A nanobody against a DUF3168 domain-containing protein

Target, a DUF3168 domain-containing protein: MDSVLKDVGAYKNRILSLFINSPEIISLLLNDNLTDDNVENLVYSQIFPYLYVNETQTDQLSYLCIEVEVPRVPTKMIKDMKIIVWAYCHKGIMKYSKKDYLGTRADILADMADQCLTGSDSFGIGRPSLESVTYFFPNDKYYGRQLIYTMPEFKVKSR

Starting nanobody, numbered sequentially along its chain: QVQLVESGGGLVQAGGSLRLSCAASGSIPDDYIAGWYRQAPGKERELVAAISSRGTTNYADSVKGRFTISRDNAKNTVYLQMNSLKPEDTAVYYCNFYTYDLRSGFFKKIAYWGKGTPVTVSS

Predicted starting complex, target first:
Amino acid sequence: MDSVLKDVGAYKNRILSLFINSPEIISLLLNDNLTDDNVENLVYSQIFPYLYVNETQTDQLSYLCIEVEVPRVPTKMIKDMKIIVWAYCHKGIMKYSKKDYLGTRADILADMADQCLTGSDSFGIGRPSLESVTYFFPNDKYYGRQLIYTMPEFKVKSR
Amino acid sequence: QVQLVESGGGLVQAGGSLRLSCAASGSIPDDYIAGWYRQAPGKERELVAAISSRGTTNYADSVKGRFTISRDNAKNTVYLQMNSLKPEDTAVYYCNFYTYDLRSGFFKKIAYWGKGTPVTVSS
């Protein structure tokens, strides 16, 4: 027997796994200091399965945060699932140069996250549909993007 | 068991090119990342290039613009084209296929490694 809350957790873990296994994303988050230890430390320090905002405002780092919402559970199946991604950086590192890409560090990070989500069939029935791209301004030192996705038809696959 | 066999290494003059190949002898899950690492004498092993199963790539700063990673998923083979070689590129080059697994409740790297192929760039 499956529960909606178990399925939300499973989808969060799938999204985390997509991000951690993107060489481009982890290189950007680690400023090209790629070691297995540094990659391991990203989870719950720079990649979060909830909205995290550094309140001390001292770390000049980039962050990816995700949320999965199920606004209605009208049947035994999850419908209207929303995925929210926050891709944000300390303003002090926002200027960033990537060959053949025009944009801030946060714009590039958001684009990399979007490519992970829209290029994946890991949800079993389709790709998330990008519905909204807005700014995200959690405090005076950090700035980035909020991305909102919906799943047009969504069924939890039996495990 | 999966075995990885590197080829294409050797001695080359500075400014020259080499193409490394790494073929897997068994089944590797389709979501694994393929990568090339190198280790020079007295230094730690460092990432050179990585490519996801979907073709997204990452390169060390020291090789950007000179090296190109590619893969052929049908053959379970990853390649490293090395152009404009410098003496500082001298190292043993290792390929691997790996994934970071979060499903076991803790972080774990699952990896298959090759035995390495030496590359020497003479001045």
């Amino acid at each position: 027997m499956d529960s909606v809350l178990k399925d939300v957790g499973a989808y969060k873990n799938r999204i985390l796994s997509l991000f951690i296994n993107s060489p481009e994303i982890i290189s950007l988050l680690l400023n090209d200091n790629l070691t297995d230890d540094n990659v391991e430390n990203l989870v719950y320090s720079q990649i979060f399965p909830y909205l995290y905002v550094n309140e001390t405002q001292t770390d000049q780092l980039s962050y990816l945060c995700i949320e999965v919402e199920v606004p209605r559970v009208p049947t035994k199946m999850i419908k209207d699932m929303k995925i929210i991604v926050w891709a944000y950086c300390h303003k002090g590192i926002m200027k960033y140069s990537k060959k053949d890409y025009l944009g801030t560090r946060a714009d590039i990070l958001a684009d990399m996250a979007d490519q992970c989500l829209t290029g994946s069939d890991s949800f079993g029935i389709g790709r998330p549909s990008l519905e909204s791209v807005t700014y995200f301004f959690p405090n005076d030192k950090y700035y980035g993007r909020q991305l909102i996705y919906t799943m047009p038809e969504f069924k939890v696959k039996s495990r | 068991q999966v075995q990885l066999v590197e080829s294409g290494g050797g001695l080359v003059q500075a400014g020259g090119s080499l193409r490394l190949s790494c073929a897997a002898s068994g089944s590797i899950p389709d979501d694994y990342i393929a990568g090339w690492y190198r280790q020079a004498p007295g230094k730690e092993r460092e990432l050179v290039a990585a490519i996801s199963s979907r073709g997204t790539t990452n390169y060390a700063d020291s090789v950007k613009g000179r090296f190109t990673i590619s893969r052929d998923n049908a053959k379970n083979t990853v390649y490293l084209q090395m152009n404009s070689l410098k003496p500082e590129d001298t190292a043993v080059y290792y390929c691997n296929f790996y994934t970071y697994d979060l499903r076991s409740g803790f972080f774990k790297k699952i990896a298959y490694w090759g035995k390495g192929t030496p590359v020497t760039v003479s001045s």

All structures and binding effects described here come from computation, not measurement.

The first trial changes the nanobody's Arg54 to Ser, Thr99 to Arg and Phe107 to Met, which appears to compromise predicted binding. In the starting design, Arg54 in CDR2 rests against the target's Gly119. In CDR3, Thr99 hydrogen bonds to the target's Asn21, and Phe107 lies against its Val39 and Glu40. The variant has no reliable modelled pose, so the loss cannot be traced to one substitution. The starting design remains the current lead.

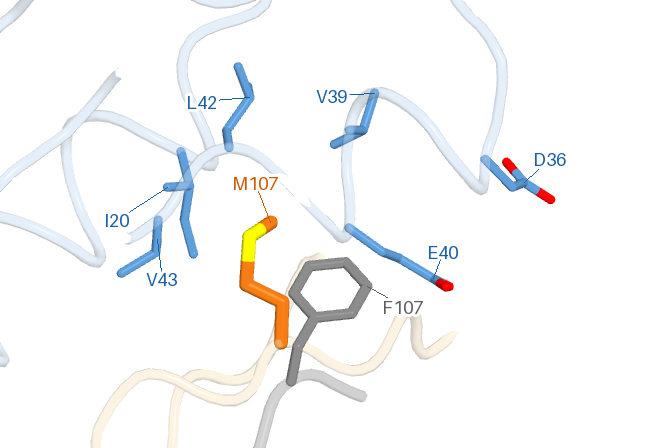
Phe107 to Met near the target's Ile20, Val39 and Glu40, with the old side chain gray, the new one orange and target residues blue. Dashes in these pictures mark polar contacts in a single prediction; the description keeps to bonds found in a majority of the models.

For Ser52 to Arg with Phe107 to Arg, predicted binding is far lower. Ser52 in CDR2 only grazes the target's Asn21 and Pro23, while Phe107 covers a partly nonpolar patch. No dependable pose emerges, but long, charged side chains plausibly suit neither site.

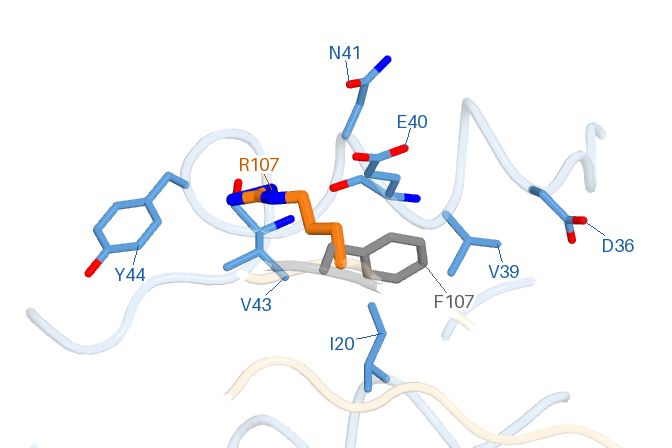
Phe107 to Arg, overlaid on the earlier design's pose, near the target's Val39, Glu40 and Val43.

Ile33 to Tyr with Ala50 to Leu yields a severely impaired binder in the prediction. Ile33 in CDR1 and Ala50 in CDR2 both touch the target's Pro23, and Ile33 also meets its Asn21. Enlarging both may crowd the proline, although the variant's placement is too uncertain to show this.

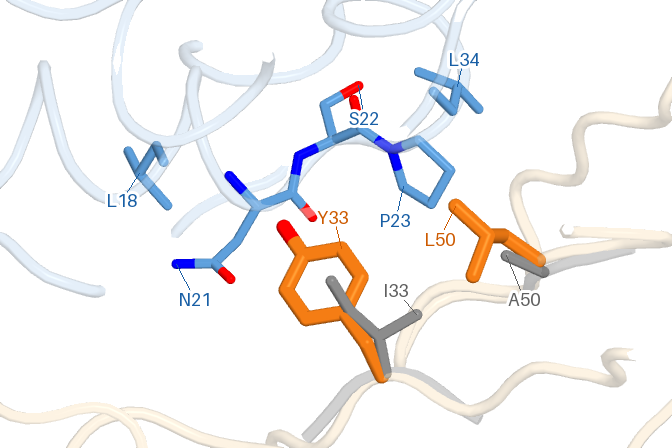
Ile33 to Tyr and Ala50 to Leu, overlaid on the earlier design's pose, near the target's Asn21 and Pro23.

Arg54 to Asn with Thr56 to Ser, both in CDR2, appears to boost predicted binding. Asn54 gives up the contact with the target's Gly119, and Ser56, like the threonine before it, only skims the surface around the target's Pro23. The unchanged Ser52 now settles against that proline, so the gain may reflect a better seated loop. This variant becomes the current lead.

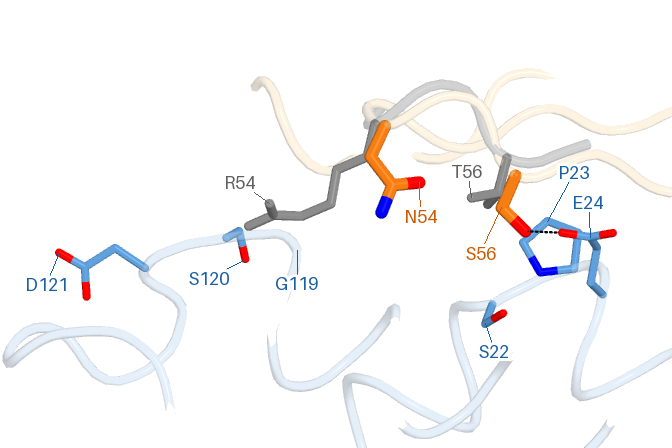
Arg54 to Asn and Thr56 to Ser, with the target's Pro23, Glu24 and Gly119.

With Thr57 to Asp and Asn58 to Val, modelled binding is higher. Val58 keeps this CDR2 position against the target's Pro23 but loses the hydrogen bond to its Ser27. Asp57 turns a faint contact into a close approach to the like charge of the target's Glu24. Nonpolar valine against the proline ring may outweigh both costs, though neither substitution is tested alone. Both are carried forward.

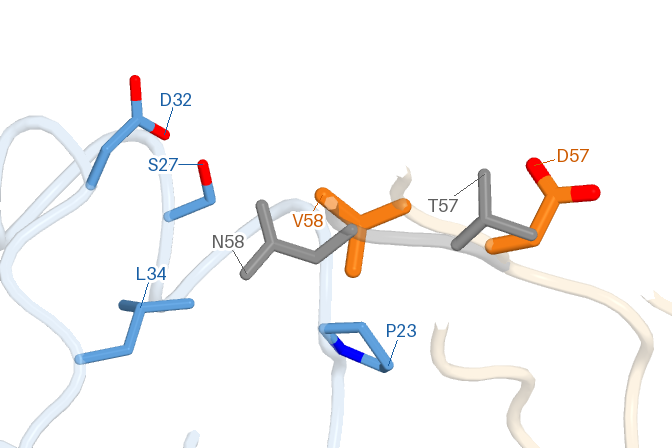
Asn58 to Val and Thr57 to Asp, with the target's Pro23, Ser27 and Leu34.

The next trial combines Ser52 to Val, Tyr100 to Leu and Leu102 to Gln, and the computed verdict is a much poorer binder. In the current lead, Tyr100 in CDR3 lies against the target's Ile20, Asn21 and Val39, bonds to Asn21 through its backbone, and hydrogen bonds to Asp36. Ser52 sits on the target's Pro23, while Leu102 hardly reaches its Asn13. With no trustworthy pose, the loss of tyrosine's broad ring and hydroxyl is a likely but unproven cause.

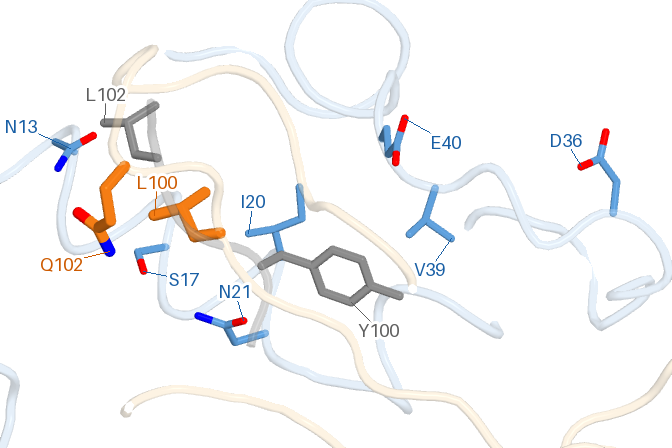
Tyr100 to Leu and Leu102 to Gln, with the target's Asn13, Ile20, Asn21 and Val39.

Ala50 to Ile, Ser56 to Asn and Tyr100 to Asp together appear to compromise predicted binding severely. The variant cannot be placed reliably. It enlarges the alanine beside the target's Pro23 and replaces a serine that by now hydrogen bonds to the target's Glu24. It also swaps an aromatic ring for a carboxylate, probably a poor partner for the target's nonpolar Ile20 and acidic Asp36.

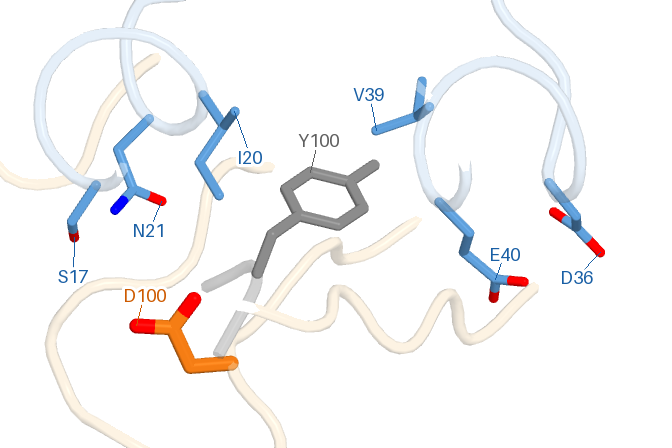
Tyr100 to Asp near the target's Ile20, Asn21, Asp36 and Val39.

For Asn54 to Arg, Leu102 to Gly and Ser104 to Gly, predicted binding is higher. Where Asn54 just brushed the target's Gln115, the restored arginine lies against its Gly119 and hydrogen bonds to that residue's backbone. The nanobody's Asp57 also no longer sits close to the target's Glu24. The two CDR3 glycines contact the target as little as their predecessors, so any benefit from them may lie in loop shape. Since an earlier gain accompanied removal of Arg54, its value may depend on its neighbours. All three substitutions enter the current lead.

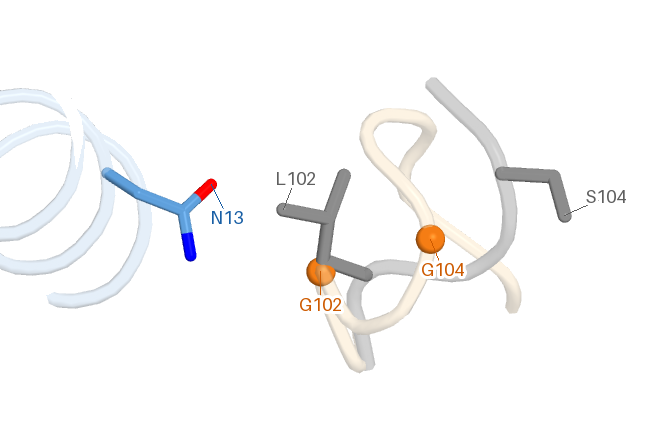
Leu102 to Gly and Ser104 to Gly, with the target's Asn13.

Ser56 to Tyr, Asn96 to Tyr and Phe107 to Tyr give a greatly impaired binder in the model. Tyr56 trades the hydrogen bond to the target's Glu24 for packing there and bonds to its Gln115. Tyr96 in CDR3 bonds to the target's Asp36, which asparagine scarcely reached. Phe107 now lies on the target's Leu16, Ser17, Ile20 and Val43, and Tyr107 keeps those contacts while adding bonds to its Asn13. The contacts do not explain the loss, and added hydrogen bonds evidently need not improve a prediction.

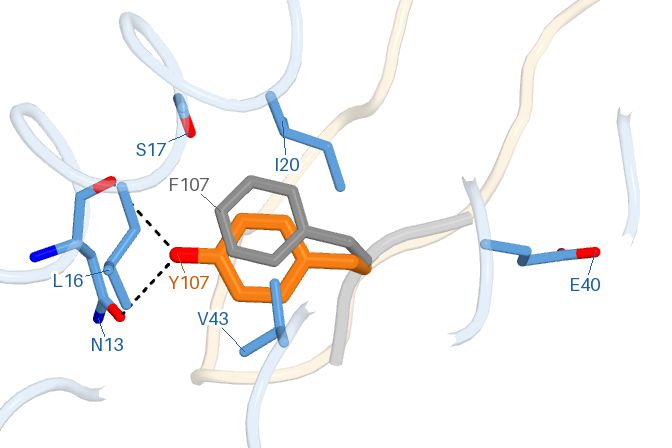
Phe107 to Tyr among the target's Asn13, Leu16, Ser17, Ile20 and Val43.

Val58 to Trp with Tyr100 to Val appears to weaken modelled binding sharply. Trp58 reaches the target's Ser27 and retains its Leu34, but leaves its Pro23 and Glu24. Val100 keeps the backbone bond to the target's Asn21 and touches its Ile20 and Glu40, but loses Val39 and the bond to Asp36's backbone. The pose shifts, the nanobody's Thr99 loses its hydrogen bond, and its Asp57 again nears the target's Glu24. Changing size at two well-fitted positions seems to unseat the interface.

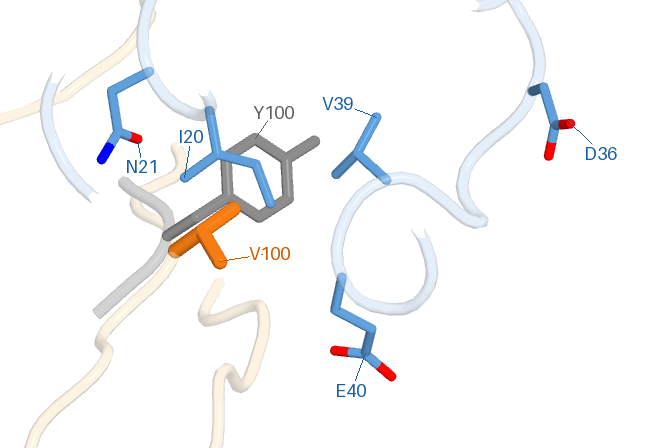
Tyr100 to Val, with the target's Ile20, Asn21, Val39 and Glu40.

For Ile33 to Arg, Asn96 to Tyr and Thr99 to Ala, computed binding is far lower. Arg33 stays on the target's Pro23 but leaves its Asn21, bonding to the backbone of Thr35 and forming a salt bridge with Asp36. Tyr96 also bonds to that aspartate, while Ala99 lacks the hydroxyl to bond to Asn21. The nanobody's Lys109 loses its own salt bridge to Asp36, and its Ser52 comes off Pro23. The new contacts seem to displace established ones.

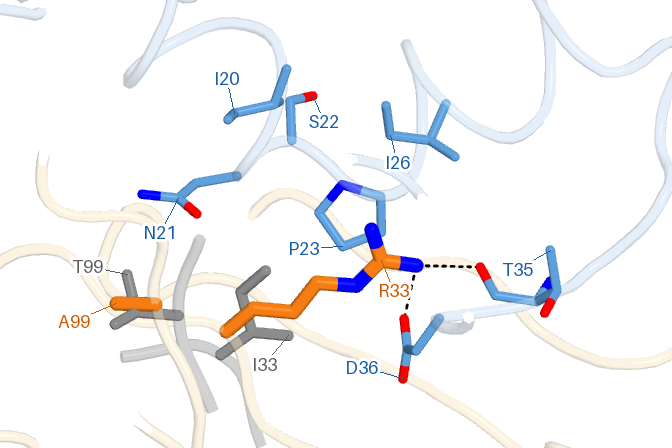
Ile33 to Arg and Thr99 to Ala, with the target's Asn21, Pro23, Thr35 and Asp36.

Ala34 to Met in CDR1 with Arg103 to Gly in CDR3 gives a roughly equivalent binder in the prediction. Neither original residue holds a steady contact, and of the replacements only Gly103 grazes the target, at Asn13. The nanobody's Asp31, Arg54 and Ser56 gain contacts while its Thr99 loses the bond to the target's Asn21, changes that may offset one another. The current lead stays.

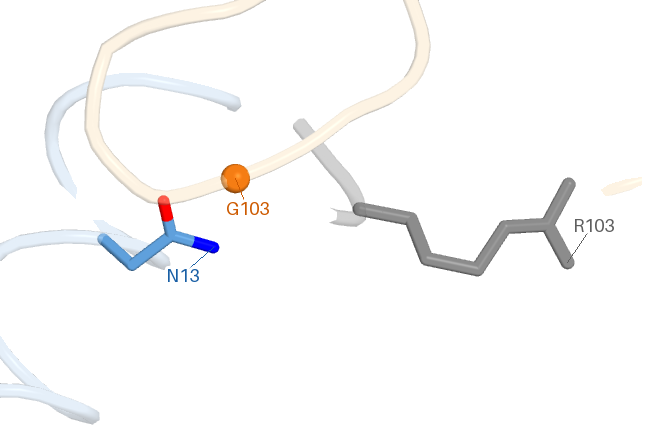
Arg103 to Gly, with the target's Asn13.

Thr99 to Ala with Phe107 to Ile appears to compromise predicted binding heavily, leaving no credible pose. Alanine removes the hydroxyl that bonds to the target's Asn21. Isoleucine remains nonpolar, but its branched shape may not cover the target's Leu16, Ile20 and Val43 as a flat ring does.

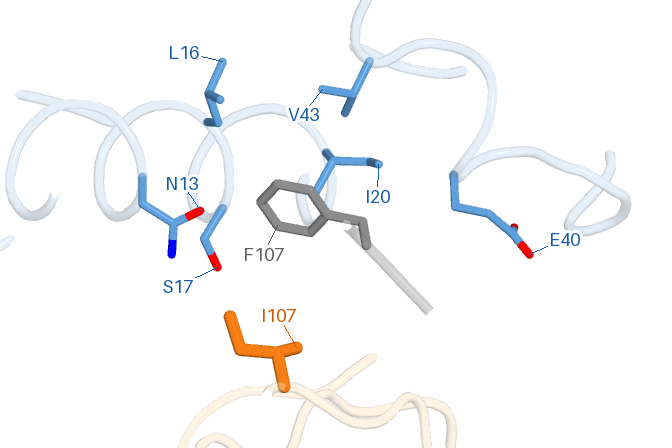
Phe107 to Ile, overlaid on the earlier design's pose, near the target's Leu16, Ser17, Ile20 and Val43.

With Ser56 to Leu and Lys109 to Ala, expected binding is much lower. Ser56 hydrogen bonds to the target's Glu24, and Lys109 in CDR3 lies against its Asp36 and forms a salt bridge. The variant's position is unresolved, but leaving both carboxylates without these partners could account for the drop.

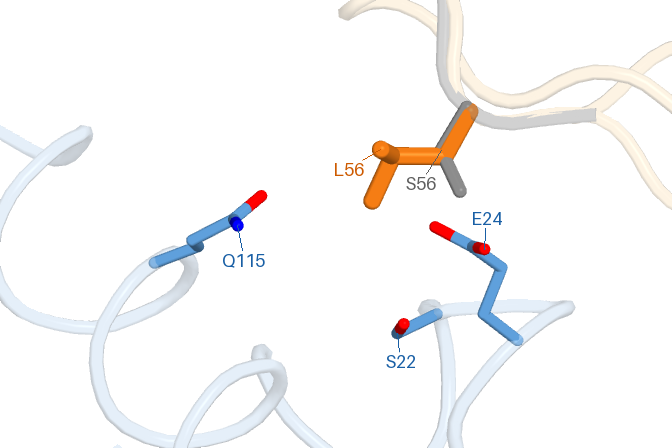
Ser56 to Leu, overlaid on the earlier design's pose, near the target's Ser22, Glu24 and Gln115.

Tyr100 to Ile, Phe107 to Trp and Lys109 to Asn produce a far weaker predicted binder. The substitutions remove one ring beside the target's Ile20, enlarge the other, and take away the positive charge paired with its Asp36. No convincing pose remains to tell these effects apart.

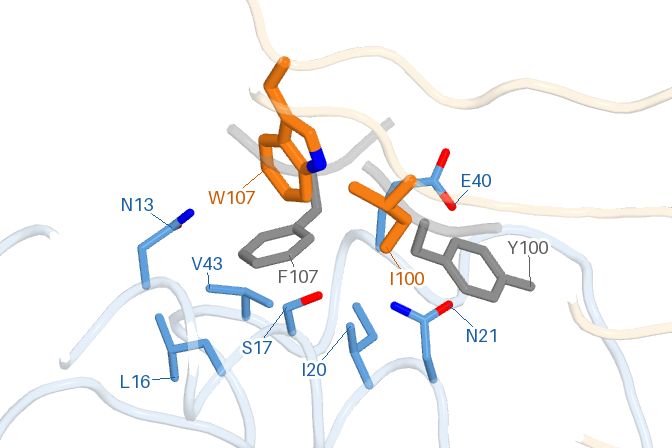
Phe107 to Trp and Tyr100 to Ile, overlaid on the earlier design's pose, near the target's Leu16, Ile20, Asn21 and Val43.

Tyr59 to Ile with Tyr98 to Leu appears to reduce modelled binding. Tyr59 in CDR2 lightly touches the target's Leu34, and Tyr98 in CDR3 rests on its Asp36. Neither smaller replacement keeps a steady contact, and new contacts from the nanobody's Asp31 and Arg54 apparently fail to compensate. The current lead is kept.

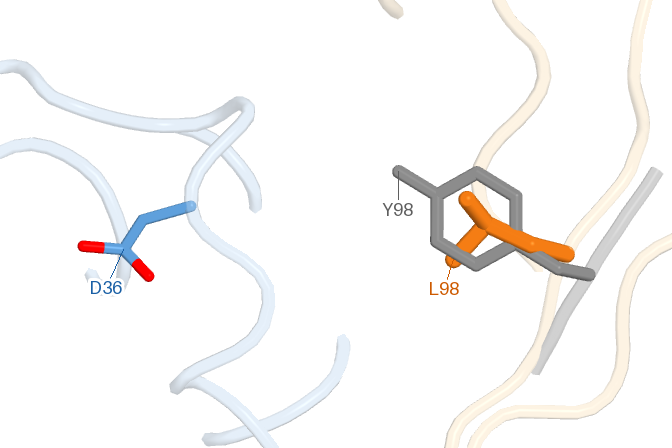
Tyr98 to Leu, with the target's Asp36.

The best design overall is the one from the eighth trial, which is predicted to bind far better than the start and has a confidently modelled interface. It carries Thr56 to Ser, Thr57 to Asp, Asn58 to Val, Leu102 to Gly and Ser104 to Gly, with position 54 back at arginine.

Final nanobody: QVQLVESGGGLVQAGGSLRLSCAASGSIPDDYIAGWYRQAPGKERELVAAISSRGSDVYADSVKGRFTISRDNAKNTVYLQMNSLKPEDTAVYYCNFYTYDGRGGFFKKIAYWGKGTPVTVSS

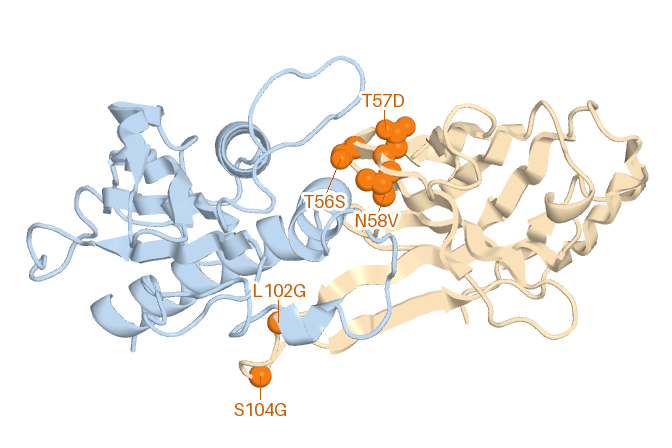
The whole final complex, with the target pale blue, the nanobody pale orange and side chains that differ from the start as orange spheres.

Because every trial combines substitutions, the preferences at single positions are inferences. The predictions favor two aromatic rings in CDR3: Tyr100 across the target's Ile20, Asn21 and Val39, and Phe107 on its Leu16, Ser17, Ile20 and Val43. Around the target's Pro23 they favor small or modestly sized nonpolar side chains, supplied by Ile33, Ala50 and Val58, along with the compact Ser52. Polar partners complete the fit: Thr99 for the target's Asn21, Ser56 for its Glu24, Arg54 for its Gly119 backbone, and Lys109 for its Asp36, flanked by Tyr98 and the framework's Tyr37. The framework's Leu47 covers the target's Leu34 and Thr35, while positions 102 to 104, which contact little, tolerate glycine. The predictions argue against replacing either central ring, adding bulk around Pro23, removing the partners of Glu24 and Asp36, or gaining hydrogen bonds at the expense of an existing fit.